Biochemist: Our target is the competence protein ComFB. Its site combines helices, a nearby loop and the C-terminal tail, and the binder is an antibody Fv.

Target: MTKEGLVMQRVHNVMEDAVADLLQQQWRNLPAACHCDGCKADVYALTLNRLKPHYVRMPVGSMYVKAHLMTVQSRATILTALTESVKIISADPHH

Starting design: VH: QVQLQESGPGLVKPSETLSLTCTVSGFSPKSSGVHWVRQAPGKGLEWLGVIIGEKTPEYNTPFTSRLTISVDTSKNQFSLKLSSVTAADTAVYYCARWSRRGPHHWGQGTLVTVSS VL: EIVLTQSPDFQSVTPKEKVTITCRASQSVRNLLHWYQQKPDQSPKLLIKHASTLASGIPSRFSGSGSGTDFTLTINSLEAEDAATYYCQQSASVLRTFGQGTKLEIK

In silico complex, binder last:
Amino acid sequence: MTKEGLVMQRVHNVMEDAVADLLQQQWRNLPAACHCDGCKADVYALTLNRLKPHYVRMPVGSMYVKAHLMTVQSRATILTALTESVKIISADPHH
Amino acid sequence: QVQLQESGPGLVKPSETLSLTCTVSGFSPKSSGVHWVRQAPGKGLEWLGVIIGEKTPEYNTPFTSRLTISVDTSKNQFSLKLSSVTAADTAVYYCARWSRRGPHHWGQGTLVTVSS
Amino acid sequence: EIVLTQSPDFQSVTPKEKVTITCRASQSVRNLLHWYQQKPDQSPKLLIKHASTLASGIPSRFSGSGSGTDFTLTINSLEAEDAATYYCQQSASVLRTFGQGTKLEIK
Repeated sequence: MTKEGLVMQRVHNVMEDAVADLLQQQWRNLPAACHCDGCKADVYALTLNRLKPHYVRMPVGSMYVKAHLMTVQSRATILTALTESVKIISADPHH
Repeated sequence: QVQLQESGPGLVKPSETLSLTCTVSGFSPKSSGVHWVRQAPGKGLEWLGVIIGEKTPEYNTPFTSRLTISVDTSKNQFSLKLSSVTAADTAVYYCARWSRRGPHHWGQGTLVTVSS
Repeated sequence: EIVLTQSPDFQSVTPKEKVTITCRASQSVRNLLHWYQQKPDQSPKLLIKHASTLASGIPSRFSGSGSGTDFTLTINSLEAEDAATYYCQQSASVLRTFGQGTKLEIK
């Protein structure tokens, strides 16, 4: 018997959505040395790795696409992490 | 191809200001950081700071009161000034451009001696 | 400030043997830890980036491992040309830092 009968619940880190939304909103205002897609992706990845993840369970076959619990404190925490990540990435850009 | 070259006086008197230039080519100074690192004779590498494009530089904590890093992007030149120098500031000074996914480039270094 | 502490400070090693150098960070740098080699009168040369990725042109006898706070540089079969000082460096903070260095000599 293979493990095909054991279905893993879909687990999602809602910080991916929260950070992506805020990065999209603020990218042109962030003081990056290079605004190319590669540097943007590096900022996104570094920011996620610097923040505590928030995993939730989702129904199989559905997608949770948006974080809904953006408080003023959570937004400020993410913006601080984004700003620091921009400095780190811009100092040693991907190219 | 990326190149960096440090230049400046080899000898500086105590209490005066050490002043160095890093001339670069092969990359845009507006879109990358240039790091400054020094190494006292027989000692380890010491990171001094970075300037990223024309943004506000970031300095290593012990140097915040004495160090100024700047850039003139029209001349492809970075500058370092260190005020109130002592013999402890005798070192080889490097400028460098580092890349997350590409190669790292360092200048050849320039020795600055602080002596009467 | 993220302090990097290397061990040992100095090591004298027989050719063809395995060398291990460690770097410990005062807080997690995840995989943002890099290794440099510096020979006398030369600029530092990047060996390993992101803990374990070999830089272009670096011989495969060099390898890196670790994550978080504990990192290791390994030279599997030491060559005479590997006599140098080795530095770890972190890029997890805006303020970069280097380890104090490990001087490697060949017997």

How do they meet?

Structural biologist: Every effect on binding here, like every structure, is computed rather than measured. Numbering runs sequentially along each chain; H: and L: mark the heavy and light chains, and target residues have no prefix. Initially, H:His35 and L:Arg96 converge on Asp92, CDR-H2 lies against Lys87, Ser90 and Ala91, and CDR-H3 follows the tail.

Biochemist: What does H:Lys30→Ser do?

Structural biologist: It is predicted to be tolerated, without gain, so the starting design remains the incumbent, our best so far. Either side chain in this CDR-H1 position only grazes Ala33.

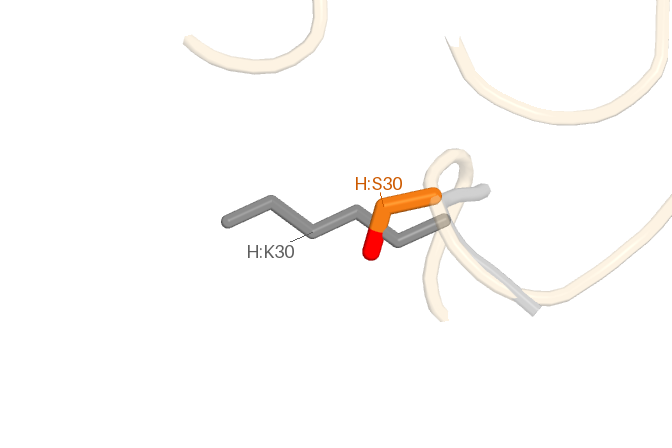
H:Lys30→Ser, old side chain gray and new orange, with no target residue (otherwise blue) close enough to draw. Each close-up shows one of several predicted models, with close polar atoms joined by dashes; only those that persist from model to model count as bonds in the text.

Biochemist: And H:Arg100→Trp, in CDR-H3?

Structural biologist: This mutant ranks higher and becomes the incumbent. Tryptophan keeps arginine's packing against Asp42 and Ile89 and its backbone hydrogen bond to Pro93. It adds packing against Ile88 and Asp92 and a backbone bond to Asp92, while H:Ser32 now meets Pro93. The broad ring probably covers this partly nonpolar patch better.

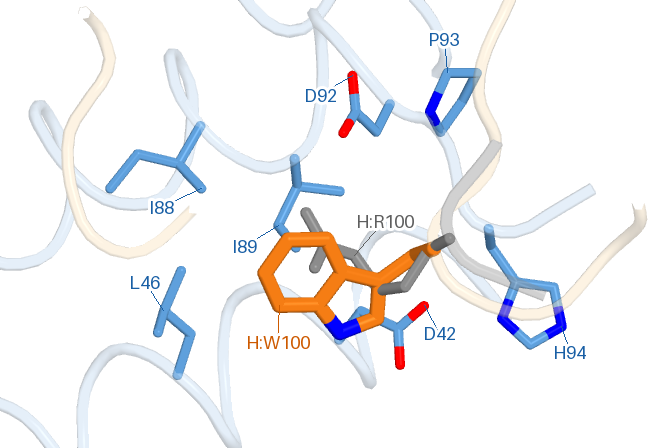
H:Arg100→Trp beside Asp42, Ile88, Ile89 and Asp92.

Biochemist: What about its neighbor, H:Ser99→His?

Structural biologist: Predicted affinity falls. Serine hydrogen-bonds to the backbone of Pro93, His94 and His95, whereas histidine merely rests against His95. H:Ser32 also leaves Pro93, and H:Arg101 loses its backbone bond to His94, suggesting a looser hold on the tail.

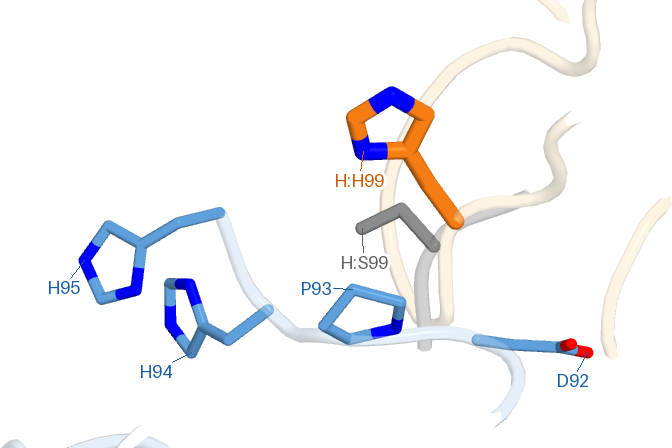
H:Ser99→His beside Pro93, His94 and His95.

Biochemist: How does H:Trp98→Phe/H:Trp100→Arg fare?

Structural biologist: It ranks lower. Phenylalanine still lies against Asp92, but arginine gives up the Ile88 contact and the backbone bond to Asp92. Undoing the earlier gain is the likely cause, though both changes come together.

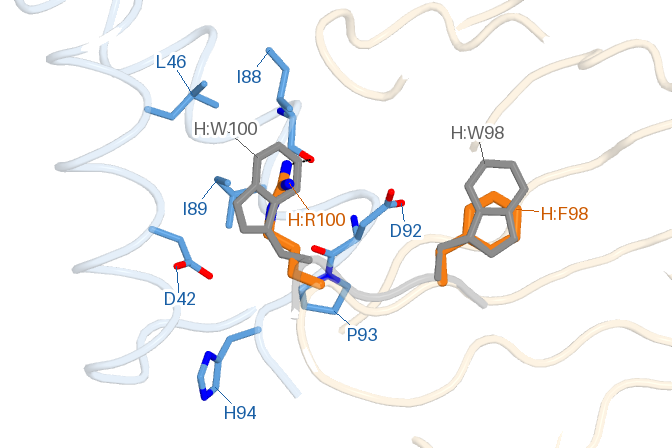
H:Trp98→Phe/H:Trp100→Arg with Asp42, Ile88 and Asp92.

Biochemist: And H:His35→Leu, in CDR-H1?

Structural biologist: That is predicted to destabilize the complex severely. Histidine hydrogen-bonds to Asp92 and the Ala91 backbone, which leucine's hydrocarbon side chain cannot do. No reliable pose emerges, so blaming those bonds is an inference.

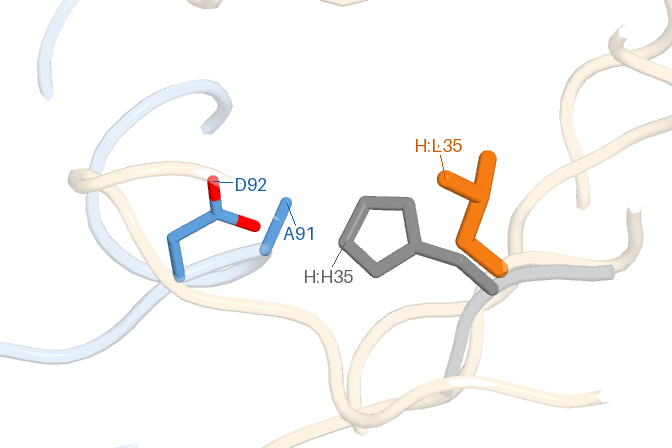
H:His35→Leu laid onto the earlier pose, near Ala91 and Asp92.

Biochemist: What happens with H:Ser99→Tyr?

Structural biologist: It ranks about level, so serine stays. Tyrosine trades hydrogen bonds to the tail for packing against His94 and His95. H:Ile52 gains contact with Lys87, while H:Lys55 leaves Pro31, and backbone bonds from H:Gly33 to Ser90 and H:Arg101 to His94 disappear. The new packing may offset those losses.

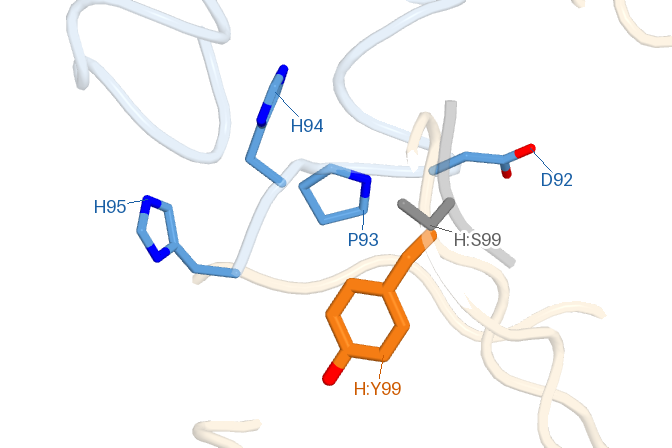
H:Ser99→Tyr alongside Asp92 through His95.

Biochemist: And H:His35→Asn/H:Ser99→Ile?

Structural biologist: Predicted affinity falls sharply, and the mutant cannot be placed with confidence. Asparagine may be too short to bridge Ala91 and Asp92, and isoleucine has no hydroxyl for the tail backbone. Their effects cannot be separated.

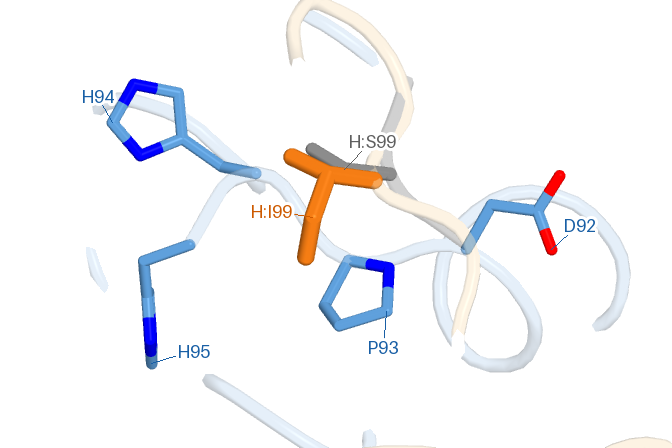
The H:Ser99→Ile change beside Pro93, His94 and His95.

Biochemist: What about H:Ile52→Tyr, in CDR-H2?

Structural biologist: It is predicted to stabilize the complex, and joins H:Trp100 in the incumbent. Isoleucine touches Ser90 and Ala91; tyrosine also reaches Ala33 and Lys87. L:Arg96 gains packing against Ile88, though H:Gly33 loses its backbone bond to Ser90. The larger ring plausibly helps by spanning loop and helix.

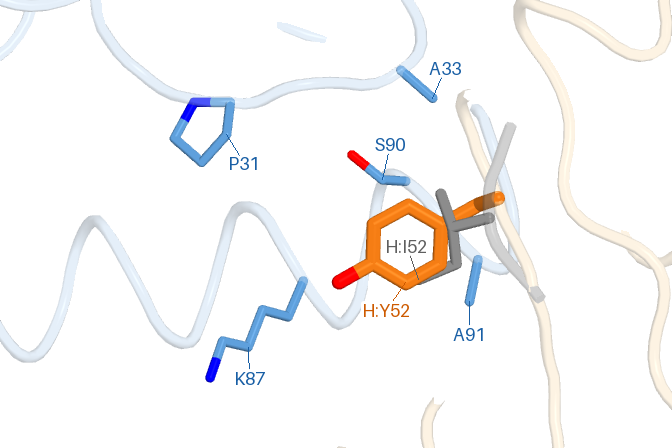
H:Ile52→Tyr with Ala33, Lys87, Ser90 and Ala91.

Biochemist: And H:Trp98→Phe on its own?

Structural biologist: It is predicted to be tolerated, leaving the incumbent unchanged. Either ring sits against Asp92, so the smaller seems sufficient, although L:Arg96 loses its packing against Ile88.

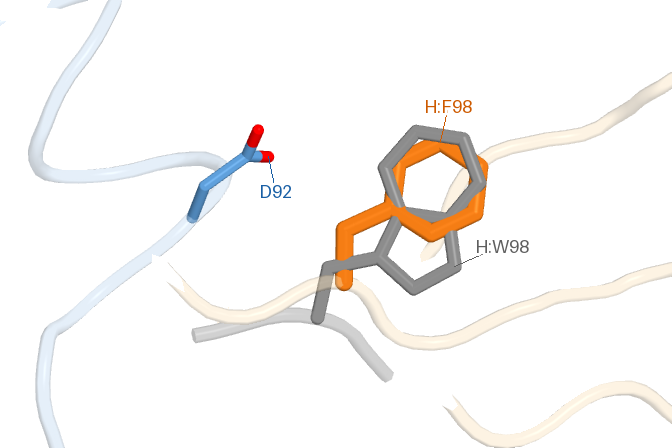
H:Trp98→Phe next to Asp92.

Biochemist: How about H:Tyr52→Phe/L:Arg96→Met?

Structural biologist: That ranks far lower, with no dependable pose. Phenylalanine keeps the ring but drops the hydroxyl. Methionine, in CDR-L3, cannot reproduce arginine's salt bridge to Asp92 or its hydrogen bond to the Ile88 backbone. I suspect the lost arginine, but neither change is isolated.

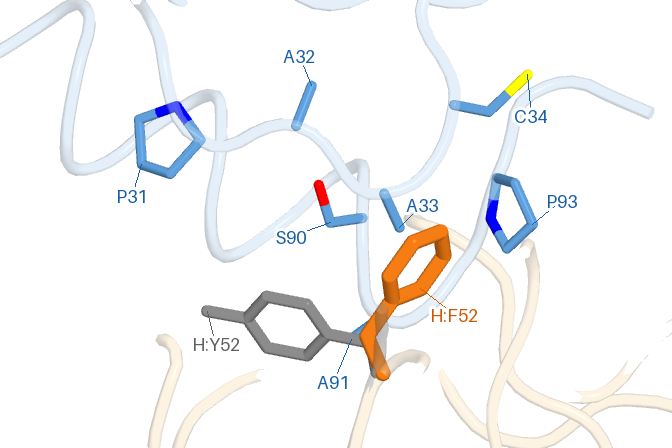
H:Tyr52→Phe laid onto the earlier pose, near Ala33, Ser90 and Ala91.

Biochemist: What does H:Gly33→Asp do?

Structural biologist: It is predicted to be highly damaging. This CDR-H1 glycine just brushes Ser90, Ala91 and Pro93. The mutant's placement is uncertain, but aspartate could crowd that space and bring negative charge near Asp92.

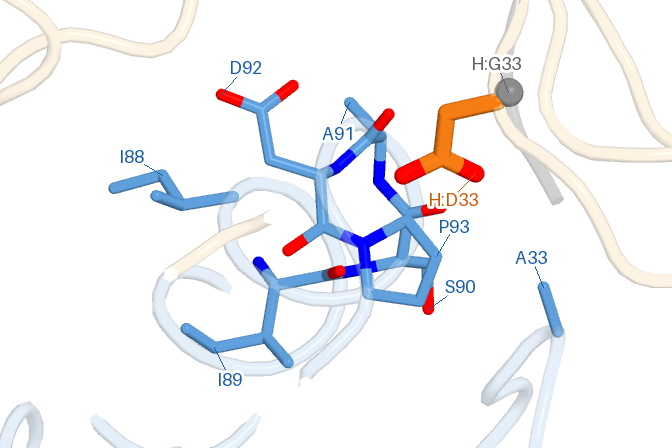
H:Gly33→Asp laid onto the earlier pose, near Ser90 through Pro93.

Biochemist: And H:Val50→Tyr?

Structural biologist: Predicted affinity falls steeply. This CDR-H2 valine fits against Ala91, where a bulky ring may lack room, though there is no trustworthy pose to confirm a clash.

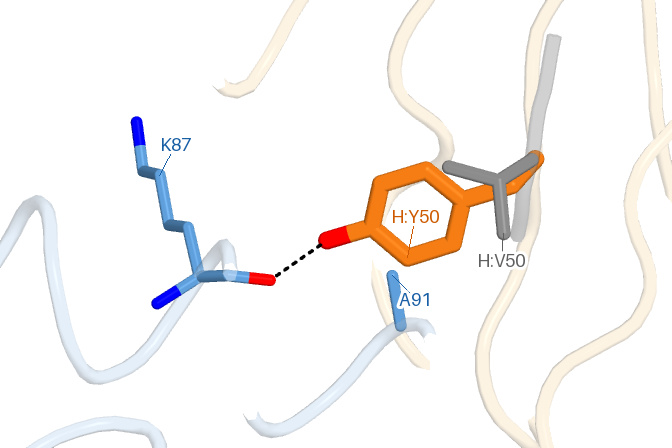
H:Val50→Tyr with Lys87 and Ala91.

Biochemist: What about H:Arg101→Ser?

Structural biologist: It is predicted to destabilize the complex greatly. Arginine forms a salt bridge with Asp42 and meets His94 through packing and a backbone bond. The mutant's arrangement is unresolved, but short, neutral serine presumably sacrifices both reach and charge pairing.

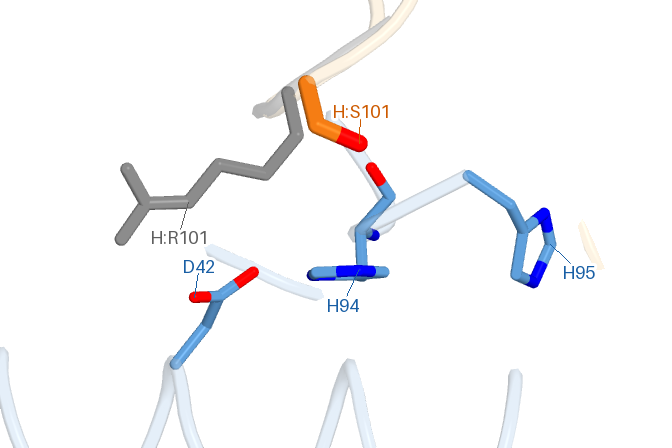
H:Arg101→Ser laid onto the earlier pose, near Asp42, His94 and His95.

Biochemist: And H:Trp98→Phe/H:Trp100→Asn?

Structural biologist: The pair is predicted to be advantageous and enters the incumbent. Phenylalanine stays against Asp92. Asparagine gives up tryptophan's packing, including Leu46, Ile88 and Ile89, but keeps the backbone bonds to Asp92 and Pro93. It adds hydrogen bonds to Asp42 and the Asp92 backbone, and touches His94. L:Arg96 again loses its Ile88 packing. Since H:Trp98→Phe alone is neutral, asparagine's polar contacts probably supply the gain in this pairing.

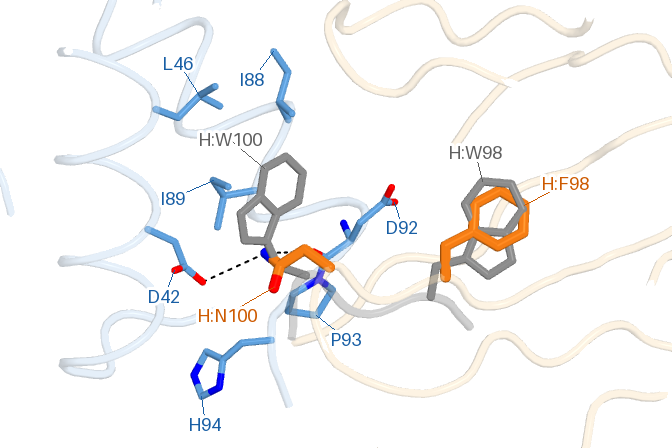
H:Trp98→Phe/H:Trp100→Asn with Asp42, Asp92, Pro93 and His94.

Biochemist: How does H:Tyr52→Asp/H:Phe98→Gln fare?

Structural biologist: It ranks much lower and yields no credible pose. One lost ring spans Ala33 to Ala91, and the other covers Asp92. Smaller polar side chains probably cannot replace that packing, though either change could dominate.

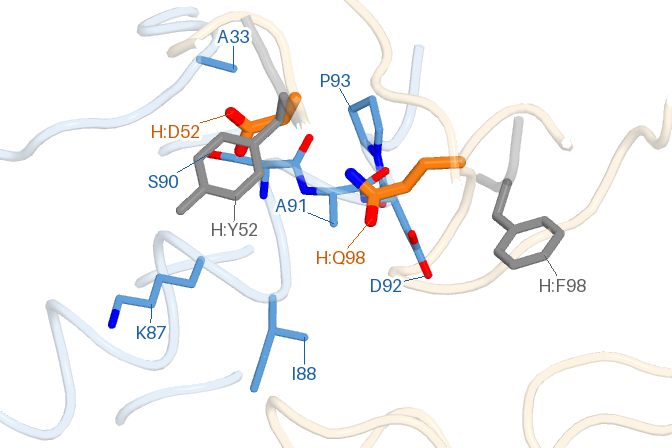
H:Tyr52→Asp/H:Phe98→Gln laid onto the earlier pose, near Ala33, Ala91 and Asp92.

Biochemist: What does H:Lys30→Ser do on this incumbent?

Structural biologist: Here it is predicted to be very damaging. Both residues still only skim Ala33, so local contacts don't explain it. Farther away, H:Glu58 loses its salt bridge to Lys87, and H:Asn100 loses His94 packing and its side-chain bond to the Asp92 backbone, although H:Arg97, H:Ser99 and H:Arg101 gain bonds to the tail. Tolerance in one background need not transfer to another.

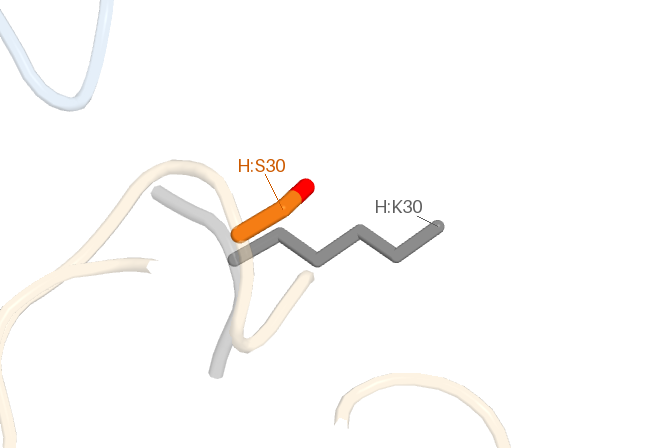
H:Lys30→Ser, with no target residue near enough to show.

Biochemist: And H:Arg97→Asn?

Structural biologist: Predicted affinity falls a long way, and no convincing pose appears. This CDR-H3 arginine hydrogen-bonds to the His95 backbone, which the shorter asparagine may fail to reach.

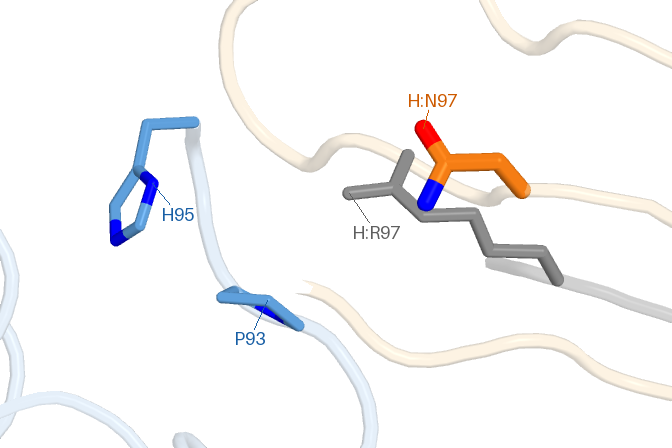
H:Arg97→Asn near Pro93 and His95.

Biochemist: Which design is best overall?

Structural biologist: The one carrying H:Ile52→Tyr/H:Trp98→Phe/H:Arg100→Asn. It ranks far higher than the start, and its predicted interface is moderately confident.

Final design: VH: QVQLQESGPGLVKPSETLSLTCTVSGFSPKSSGVHWVRQAPGKGLEWLGVIYGEKTPEYNTPFTSRLTISVDTSKNQFSLKLSSVTAADTAVYYCARFSNRGPHHWGQGTLVTVSS VL: EIVLTQSPDFQSVTPKEKVTITCRASQSVRNLLHWYQQKPDQSPKLLIKHASTLASGIPSRFSGSGSGTDFTLTINSLEAEDAATYYCQQSASVLRTFGQGTKLEIK

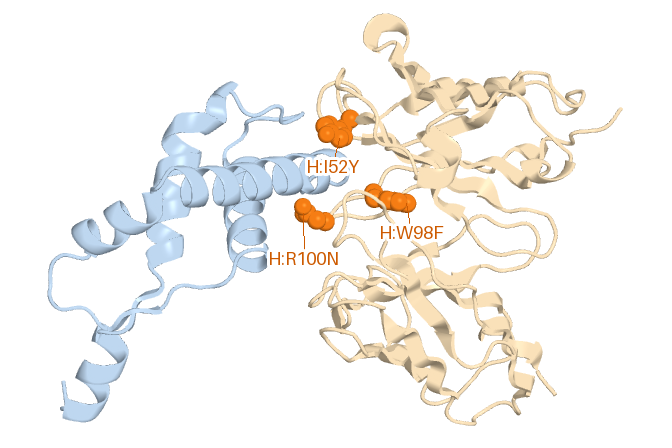
The whole final complex, target pale blue and binder pale orange, with changed side chains as orange spheres.

Biochemist: So what does this target want from a binder?

Structural biologist: The predictions favor polar partners around Asp92: histidine at H:35 and arginine at L:96, with an aromatic ring alongside at H:98. They favor tyrosine at H:52 to span loop and helix, and asparagine at H:100 to link Asp42 with the tail. Along that tail, they favor long arginines at H:97 and H:101, although the latter's salt bridge is absent from the final model, and serine or tyrosine over histidine at H:99.

They argue against replacing H:Gly33 with an acid, putting a large ring at H:Val50, or removing Asp92's polar partners. Even the peripheral H:Lys30 is best retained in the final background.